Engineer: What is the target, and where does the binder sit?

Analyst: It is a bacterial replication protein, possibly just one domain of it. The site spans helices and loops that mix basic and aromatic side chains.

Engineer: The binder is an antibody Fv, with heavy (HC) and light (LC) chains numbered sequentially.

Target: MAKKLPPAKDWKSREIKDWNSHTFFAYLCDAHRQRRGIDYFSAKGIKIDVSMIKRMYDEFGKEETKMFIDECLKQYRGSAQFKVATFWFMSTYMKAQVMPDVQLAMQRQKQIAVEQDDMDDIEF

Starting design: VH: QVQLVQSGAEVKKPGSSVKVSCKASGYTFTDYIMNWVRQAPGQGLEWMGWIVVGEGFKYYNPKFKGRVTITADKSTSTAYMELSSLRSEDTAVYYCAREDGELGLDYWGQGTTVTVSS VL: DIVMTQSPDSLAVSLGERATINCRSSQSFDDDYELDFFEWYQQKPGQPPKLLIYKASTRASGVPDRFSGSGSGTDFTLTISSLQAEDVAVYYCFHRPGALFTFGGGTKVEIK

This is the structural model for those sequences.
């Protein structure tokens, strides 16, 4: 019997491997509110946001996409007229600078995990 | 009224650099993206890169392999494009173009002719 | 990288006749949002380019209704329903949804 997943928008209750585009969107809204202090508003509509998010995690991976969102929100300064860090802006204008760093960080995390497994196998 | 006014024509020798300016007026400079596009004589449009003026994010067409530097001076509302290691193939008209995220390249400068000859 | 291929390279059309310009992308744009980043630009002789159509089919401000854009997937079309003398120009398609923006090669429209 397949395990029933929590609701797609309940990102806290899902493992990253089970996040879909709506899970990521809910995460983005919550993370934006937490970091920016204002509600997220989609620049081009929610349908476009979820499609762009899905394209990104299909291309780069779900962990990379979450780290990308986190890093973009960290770097985004905003302006009086562009207070919201929309996923459209992140994907169009920030990806080229941010995603390579995310990929390098993920590569290091995977290498560290391999080294820890090797260390755990060492007889003391 | 939105206006983009570019610097005047330049004649350059191969191997040198050129820096073209684009002064913006009639809008909040830091709220938009500035693009640079060139056009060799009798040829099509070639996109060179953009800068998000307010945030400082940039991207360059890989074709130029690090020869392009795009900058903006917020205090003078002026964008710049510098092309180094000039070749005769870089002879072109260079345009700045404002990008509205919704509309695309909605306002263009008048163009700056750069001629590279020995 | 995305390649935008326009056809024909040039065309001559009699005044008042229909002109059709095609643009094909090397990648499919299967999502509706991809249309939001597809544009047509008009460049009249001796002038900078001018935004003509955005979102694949929406006319920019001041653009006559004889201009229309359509298409999806890999194939896009600009149509001038009744060519006027002032429509003599080179027309470029343009795609900008990612970091790398790409123009088509251009289509020169002339009076026959």
């Amino acid at each position: 019997m397949a395990k029933k997943l929590p609701p797609a928008k309940d990102w806290k209750s899902r493992e990253i491997k089970d996040w879909n585009s709506h899970t990521f969107f809910a995460y983005l809204c919550d993370a934006h509110r937490q970091r920016r202090g204002i509600d997220y508003f989609s620049a081009k509509g929610i349908k476009i946001d979820v499609s762009m998010i899905k394209r990104m995690y299909d291309e780069f991976g779900k962990e990379e996409t979450k780290m990308f969102i986190d890093e973009c929100l960290k770097q985004y300064r905003g302006s009086a007229q562009f207070k919201v860090a929309t996923f459209w802006f992140m994907s169009t204008y920030m990806k080229a600078q941010v995603m390579p760093d995310v990929q390098l960080a993920m590569q290091r995390q995977k290498q560290i995990a391999v080294e820890q497994d090797d260390m755990d196998d060492i007889e003391f | 009224q939105v206006q983009l006014v570019q610097s005047g024509a330049e004649v350059k020798k191969p191997g040198s650099s050129v820096k073209v300016s684009c002064k913006a007026s009639g809008y909040t400079f830091t709220d938009y993206i500035m693009n640079w596009v060139r056009q060799a004589p009798g040829q099509g449009l070639e996109w060179m890169g953009w800068i998000v003026v307010g945030e400082g994010f940039k991207y360059y067409n890989p074709k130029f392999k690090g020869r392009v530097t795009i900058t903006a001076d917020k205090s003078t509302s002026t964008a710049y494009m510098e092309l180094s290691s000039l070749r005769s193939e870089d002879t072109a008209v260079y345009y700045c173009a404002r990008e509205d995220g919704e509309l695309g390249l909605d306002y263009w400068g008048q163009g700056t002719t750069v001629t590279v000859s020995s | 990288d995305i390649v935008m291929t326009q056809s024909p390279d040039s065309l001559a059309v009699s005044l008042g006749e229909r002109a059709t310009i095609n643009c094909r992308s090397s990648q499919s744009f299967d999502d509706d949002y991809e249309l939001d980043f597809f544009e047509w630009y008009q460049q009249k002789p001796g002038q900078p380019p001018k935004l003509l159509i955005y979102k694949a089919s929406t006319r920019a401000s001041g653009v006559p209704d004889r201009f229309s854009g359509s298409g999806s997937g890999t194939d896009f079309t600009l149509t001038i329903s009744s060519l006027q003398a002032e429509d003599v120009a080179v027309y470029y398609c343009f795609h900008r949804p990612g970091a790398l923006f790409t123009f088509g090669g251009g289509t020169k429209v002339e009076i026959k």

How do they meet?

Analyst: Every structure and outcome here is a computed prediction, not a laboratory measurement. HC CDR-H2 lies against target Arg77, Phe89 and Tyr93, while acidic residues in LC CDR-L1 pair with target Lys47 and Arg55.

Engineer: What does HC E102D do?

Analyst: Predicted affinity decreases. HC Glu102, in CDR-H3, forms a salt bridge with target Lys44. Aspartate keeps the charge but may lack the reach, though this variant has no reliable pose to check.

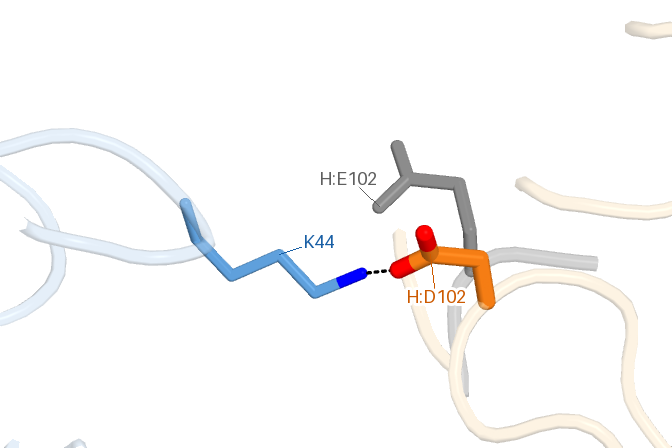
HC E102D near target Lys44, with the old side chain gray, the new one orange and target residues blue. Each close-up shows one of several predicted models, with close polar atoms joined by dashes; some don't hold up in repeat predictions, and the text doesn't count them.

Engineer: And HC E102F?

Analyst: Predicted affinity is lower. An aromatic ring cannot replace the salt bridge to target Lys44, and where it settles is uncertain.

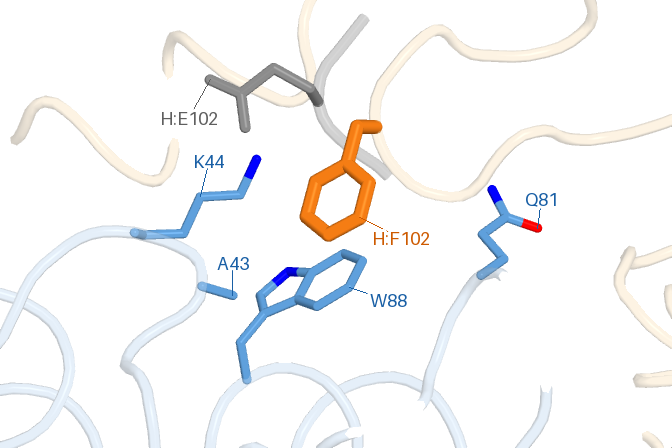
HC E102F with target Ala43, Lys44, Gln81 and Trp88.

Engineer: What about HC E55D, in CDR-H2?

Analyst: It lowers predicted affinity. HC Glu55 rests against target Tyr76, Arg77 and Phe89 and hydrogen-bonds to the backbone of Arg77 and Gly78. A shorter acid may miss those bonds, but its placement is unresolved.

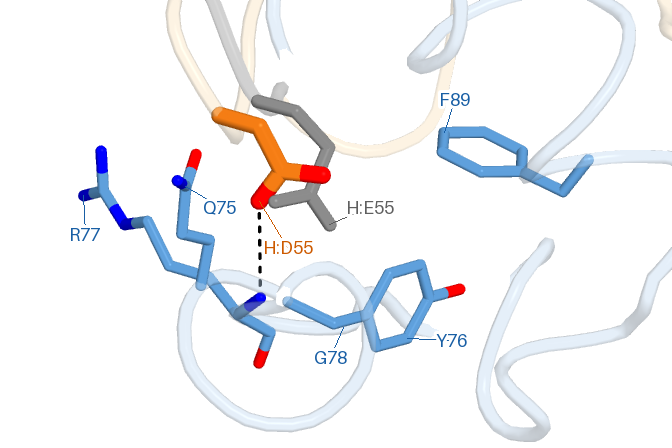
HC E55D with target Tyr76, Arg77, Gly78 and Phe89.

Engineer: How does HC E102I fare?

Analyst: Predicted affinity decreases. Branched, nonpolar isoleucine offers target Lys44 no counter-charge, a plausible cost, although no dependable pose emerges.

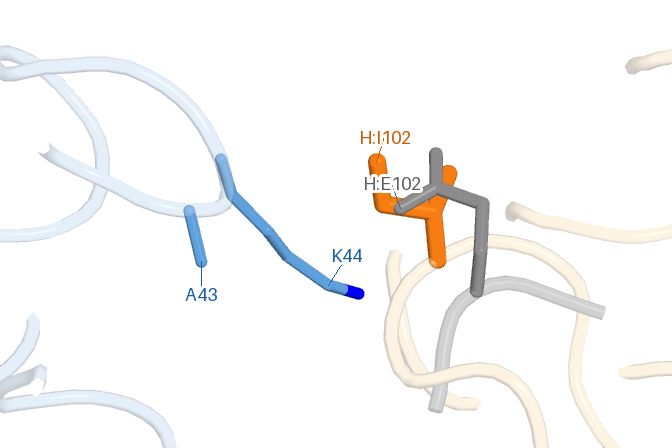
HC E102I beside target Ala43 and Lys44.

Engineer: And HC E55W + LC F101Y?

Analyst: The pair has lower predicted affinity. Tryptophan removes the carboxylate that bonds to the target backbone, while tyrosine adds a hydroxyl to a CDR-L3 ring that only grazes target Tyr93. The new contacts are uncertain, and this variant cannot separate the two effects.

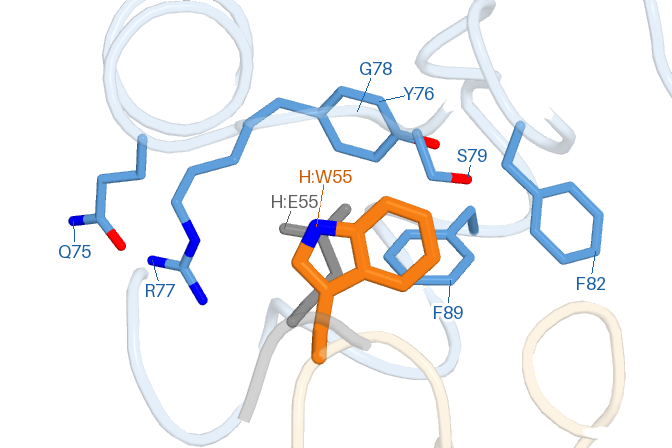
HC E55W with target Tyr76, Arg77, Gly78 and Phe89.

Engineer: What happens with LC D36E, in CDR-L1?

Analyst: Predicted affinity increases, and this becomes the working design. LC Asp36 only brushes target Lys44 and Ile48, whereas glutamate lies along Lys44 and forms a salt bridge with it, probably helped by the extra methylene. LC Phe29, Phe37 and Phe101 gain contacts with target Arg55, Met52 and Thr92, respectively. LC Glu34 loses its salt bridge to Arg55, and LC Tyr33 leaves Ile48.

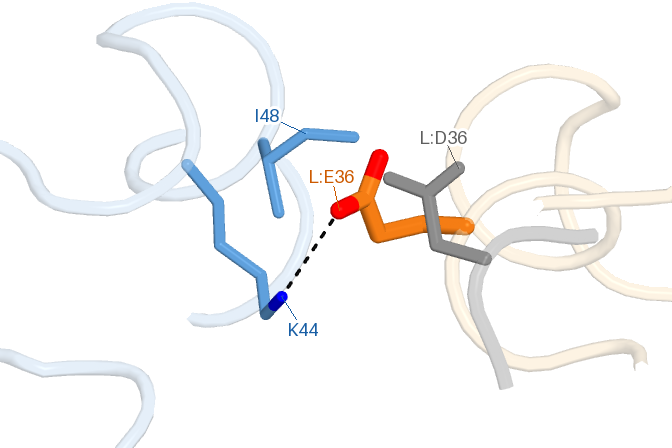
LC D36E with target Lys44 and Ile48.

Engineer: On that background, what about HC F57L + LC F37L?

Analyst: Predicted affinity decreases sharply. HC Phe57 covers target Phe89, Met94 and Gln97, and LC Phe37 meets target Lys44, Met52 and Trp88. Leucines offer less surface, but neither can be placed reliably or blamed individually.

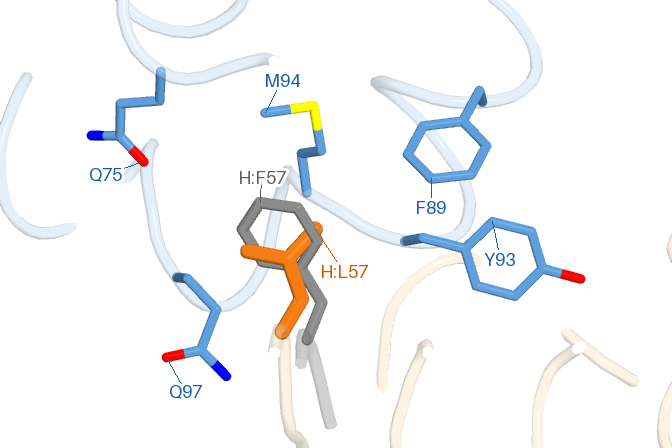
HC F57L with target Phe89, Tyr93, Met94 and Gln97.

Engineer: And HC G101D, in CDR-H3?

Analyst: Predicted affinity is far lower. The backbone of HC Gly101 hydrogen-bonds to target Lys44. A short, charged carboxylate may be poorly accommodated near the target's aromatic rings, but without a trustworthy pose that is conjecture.

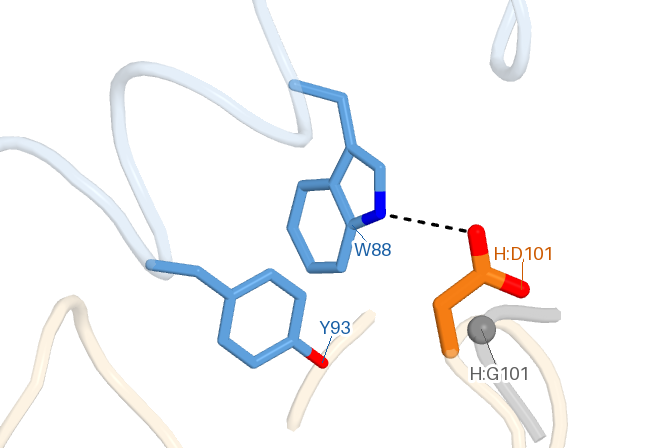
HC G101D with target Trp88 and Tyr93.

Engineer: What does HC E99N give?

Analyst: A decrease in predicted affinity. HC Glu99, also in CDR-H3, both hydrogen-bonds to target Tyr93 and rests against it. Asparagine keeps only the bond, suggesting that length or charge matters too. LC Tyr33 regains target Ile48, without making up the difference.

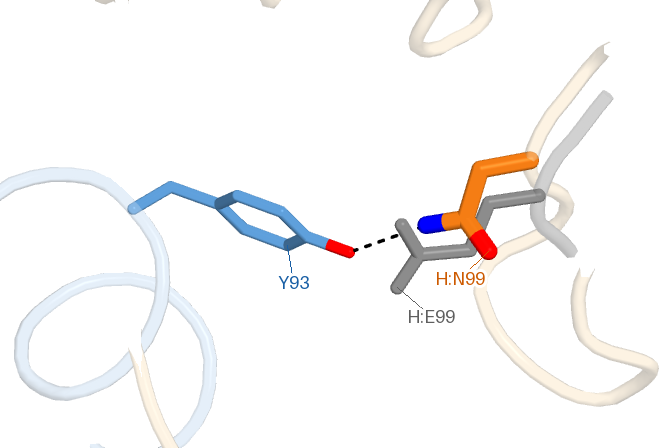
HC E99N beside target Tyr93.

Engineer: What about HC E55W by itself?

Analyst: Predicted affinity is lower. In the working design, HC Glu55 forms a salt bridge with target Arg77 and hydrogen bonds with Arg77 and Gly78. Tryptophan spreads across Tyr76, Arg77, Gly78 and Phe89 but makes none of those bonds. Together with the aspartate result, this suggests the loop needs an acid with enough reach.

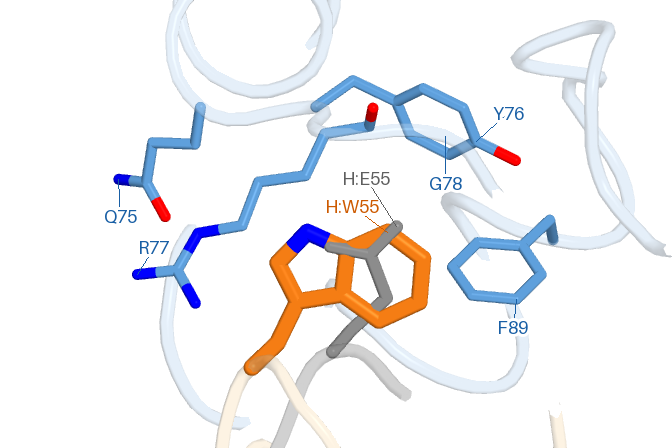
HC E55W against target Tyr76, Arg77, Gly78 and Phe89.

Engineer: And HC Y32W + LC E36D?

Analyst: Predicted affinity decreases by a wide margin. HC Trp32 touches target Gln81 as the tyrosine does, and LC Asp36 keeps the salt bridge to target Lys44. HC Gly101 loses its bond to Lys44 and LC Phe29 leaves target Arg55, but HC Glu102 and LC Glu34 regain their salt bridges. Undoing D36E may contribute, yet the contacts do not explain so large a drop.

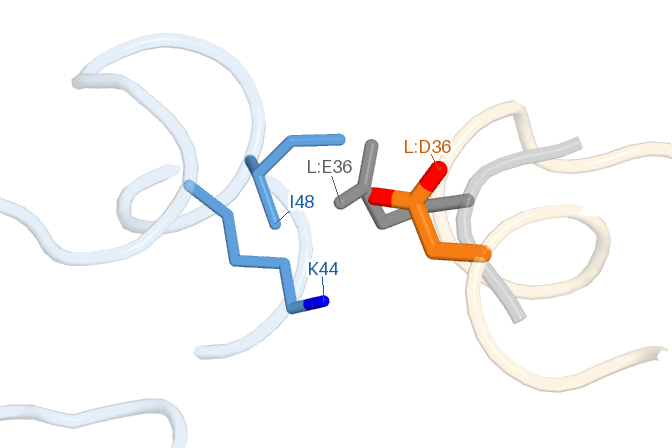
LC E36D with target Lys44 and Ile48.

Engineer: How about HC D31L + HC I33F, both in CDR-H1?

Analyst: Together they give much lower predicted affinity. HC Asp31 sits against target Gln81, and HC Ile33 against target Tyr93. Leucine removes a polar group and phenylalanine may crowd Tyr93, but the pose is too uncertain to tell which matters.

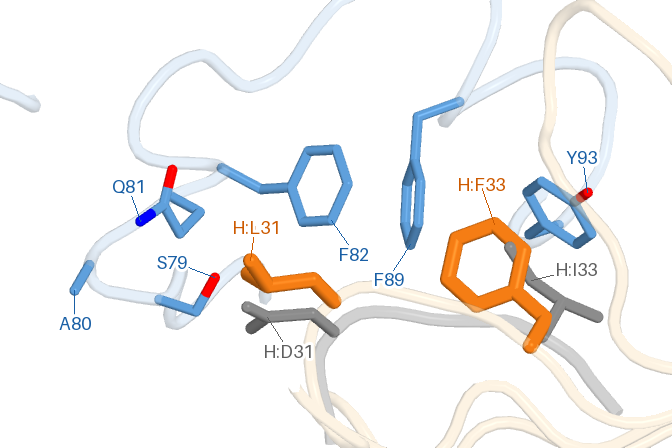
HC D31L + HC I33F with target Ser79, Gln81, Phe82 and Tyr93.

Engineer: What comes of LC F37I?

Analyst: Predicted affinity is higher, so it joins the working design. Of the phenylalanine's target partners, Lys44, Met52 and Trp88, isoleucine keeps only Trp88. LC Asp32 gains target Ile48, LC Tyr33 leaves target Arg55, and LC Arg96 no longer sits near the like-charged Lys44. A compact, branched side chain may let the loops settle better. The earlier leucine came with another mutation, so it is no direct comparison.

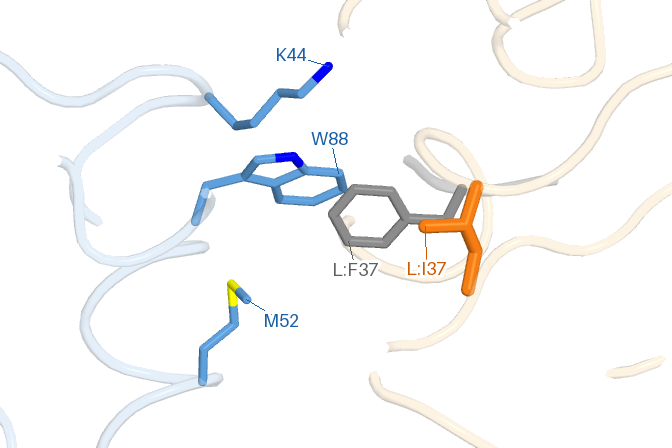
LC F37I with target Lys44, Met52 and Trp88.

Engineer: And HC E102P?

Analyst: Predicted affinity decreases. HC Glu102 now only skims target Lys44, and proline makes similarly faint contact with Lys44 and Trp88. These contacts explain little, though proline removes a charge and constrains the backbone.

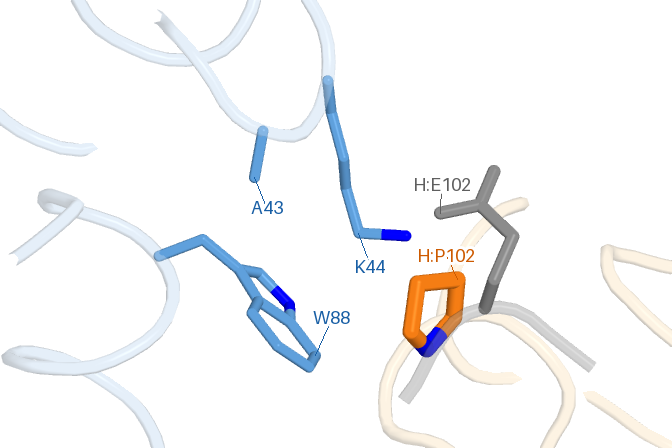
HC E102P with target Ala43, Lys44 and Trp88.

Engineer: What about HC G101R?

Analyst: Predicted affinity increases, and the mutation is kept. The backbone bond to target Lys44 goes, but arginine reaches target Phe82 and Phe89. Its long chain and flat, positive tip can suit aromatic faces, which may explain the contrast with aspartate. HC Asp31 also picks up target Ser79 and Phe82, and HC Glu55 regains Phe89.

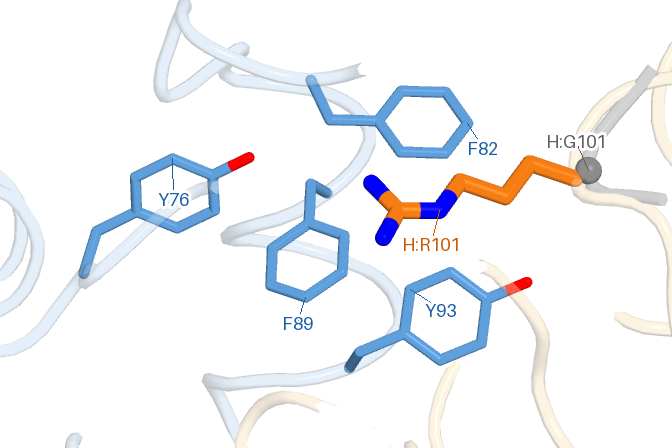
HC G101R with target Tyr76, Phe82, Phe89 and Tyr93.

Engineer: And HC I33V + LC G98S?

Analyst: Predicted affinity is higher, and both are carried forward. The smaller HC Val33 retains the contact with target Tyr93. In CDR-L3, LC Gly98 hardly reaches target Ser91 and Thr92, while serine hydrogen-bonds to Lys95 and the Ser91 backbone. Those bonds could account for the gain, but neither mutation is assessed alone.

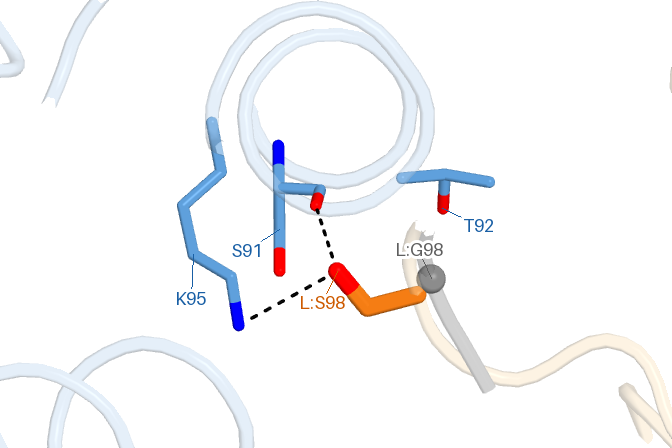
LC G98S with target Ser91, Thr92 and Lys95.

Engineer: Which design is best overall?

Analyst: The one combining HC I33V + HC G101R + LC D36E + LC F37I + LC G98S. Its predicted affinity is far higher than the starting design's, and its interface is modelled with confidence.

Final design: VH: QVQLVQSGAEVKKPGSSVKVSCKASGYTFTDYVMNWVRQAPGQGLEWMGWIVVGEGFKYYNPKFKGRVTITADKSTSTAYMELSSLRSEDTAVYYCAREDRELGLDYWGQGTTVTVSS VL: DIVMTQSPDSLAVSLGERATINCRSSQSFDDDYELEIFEWYQQKPGQPPKLLIYKASTRASGVPDRFSGSGSGTDFTLTISSLQAEDVAVYYCFHRPSALFTFGGGTKVEIK

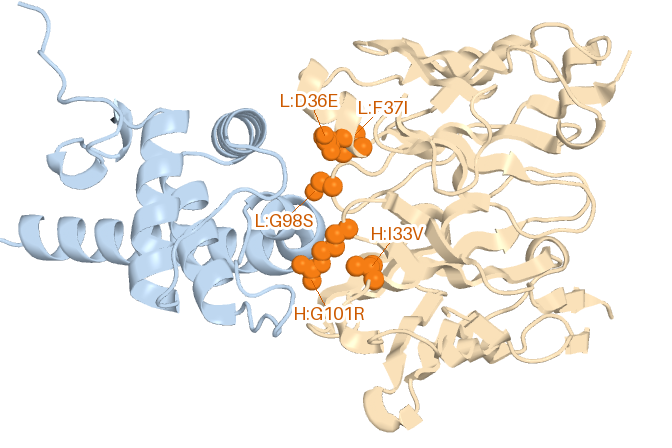
The final complex, with the target pale blue, the binder pale orange and side chains that differ from the start as orange spheres.

Engineer: So what does this target want from a binder?

Analyst: The predictions favor long acids at its basic loops: glutamate at LC 36 and HC 102 for target Lys44, and at HC 55 for target Arg77 and the neighboring backbone. At target Tyr93 they favor HC Glu99, with HC Val33, Trp50 and Val52 supplying nonpolar contact.

They also favor arginine at HC 101 against target Phe82 and Phe89, and isoleucine at LC 37 against target Trp88. The best design keeps HC Phe57 on target Met94 and Gln97 and places LC Ser98 by target Ser91 and Lys95, though neither choice is assessed separately.

They argue against shortening those glutamates, trading HC Glu55 or Glu102 for hydrophobic side chains, and putting aspartate at HC 101. Against this basic surface, negative charge seems to help only where its position and reach fit.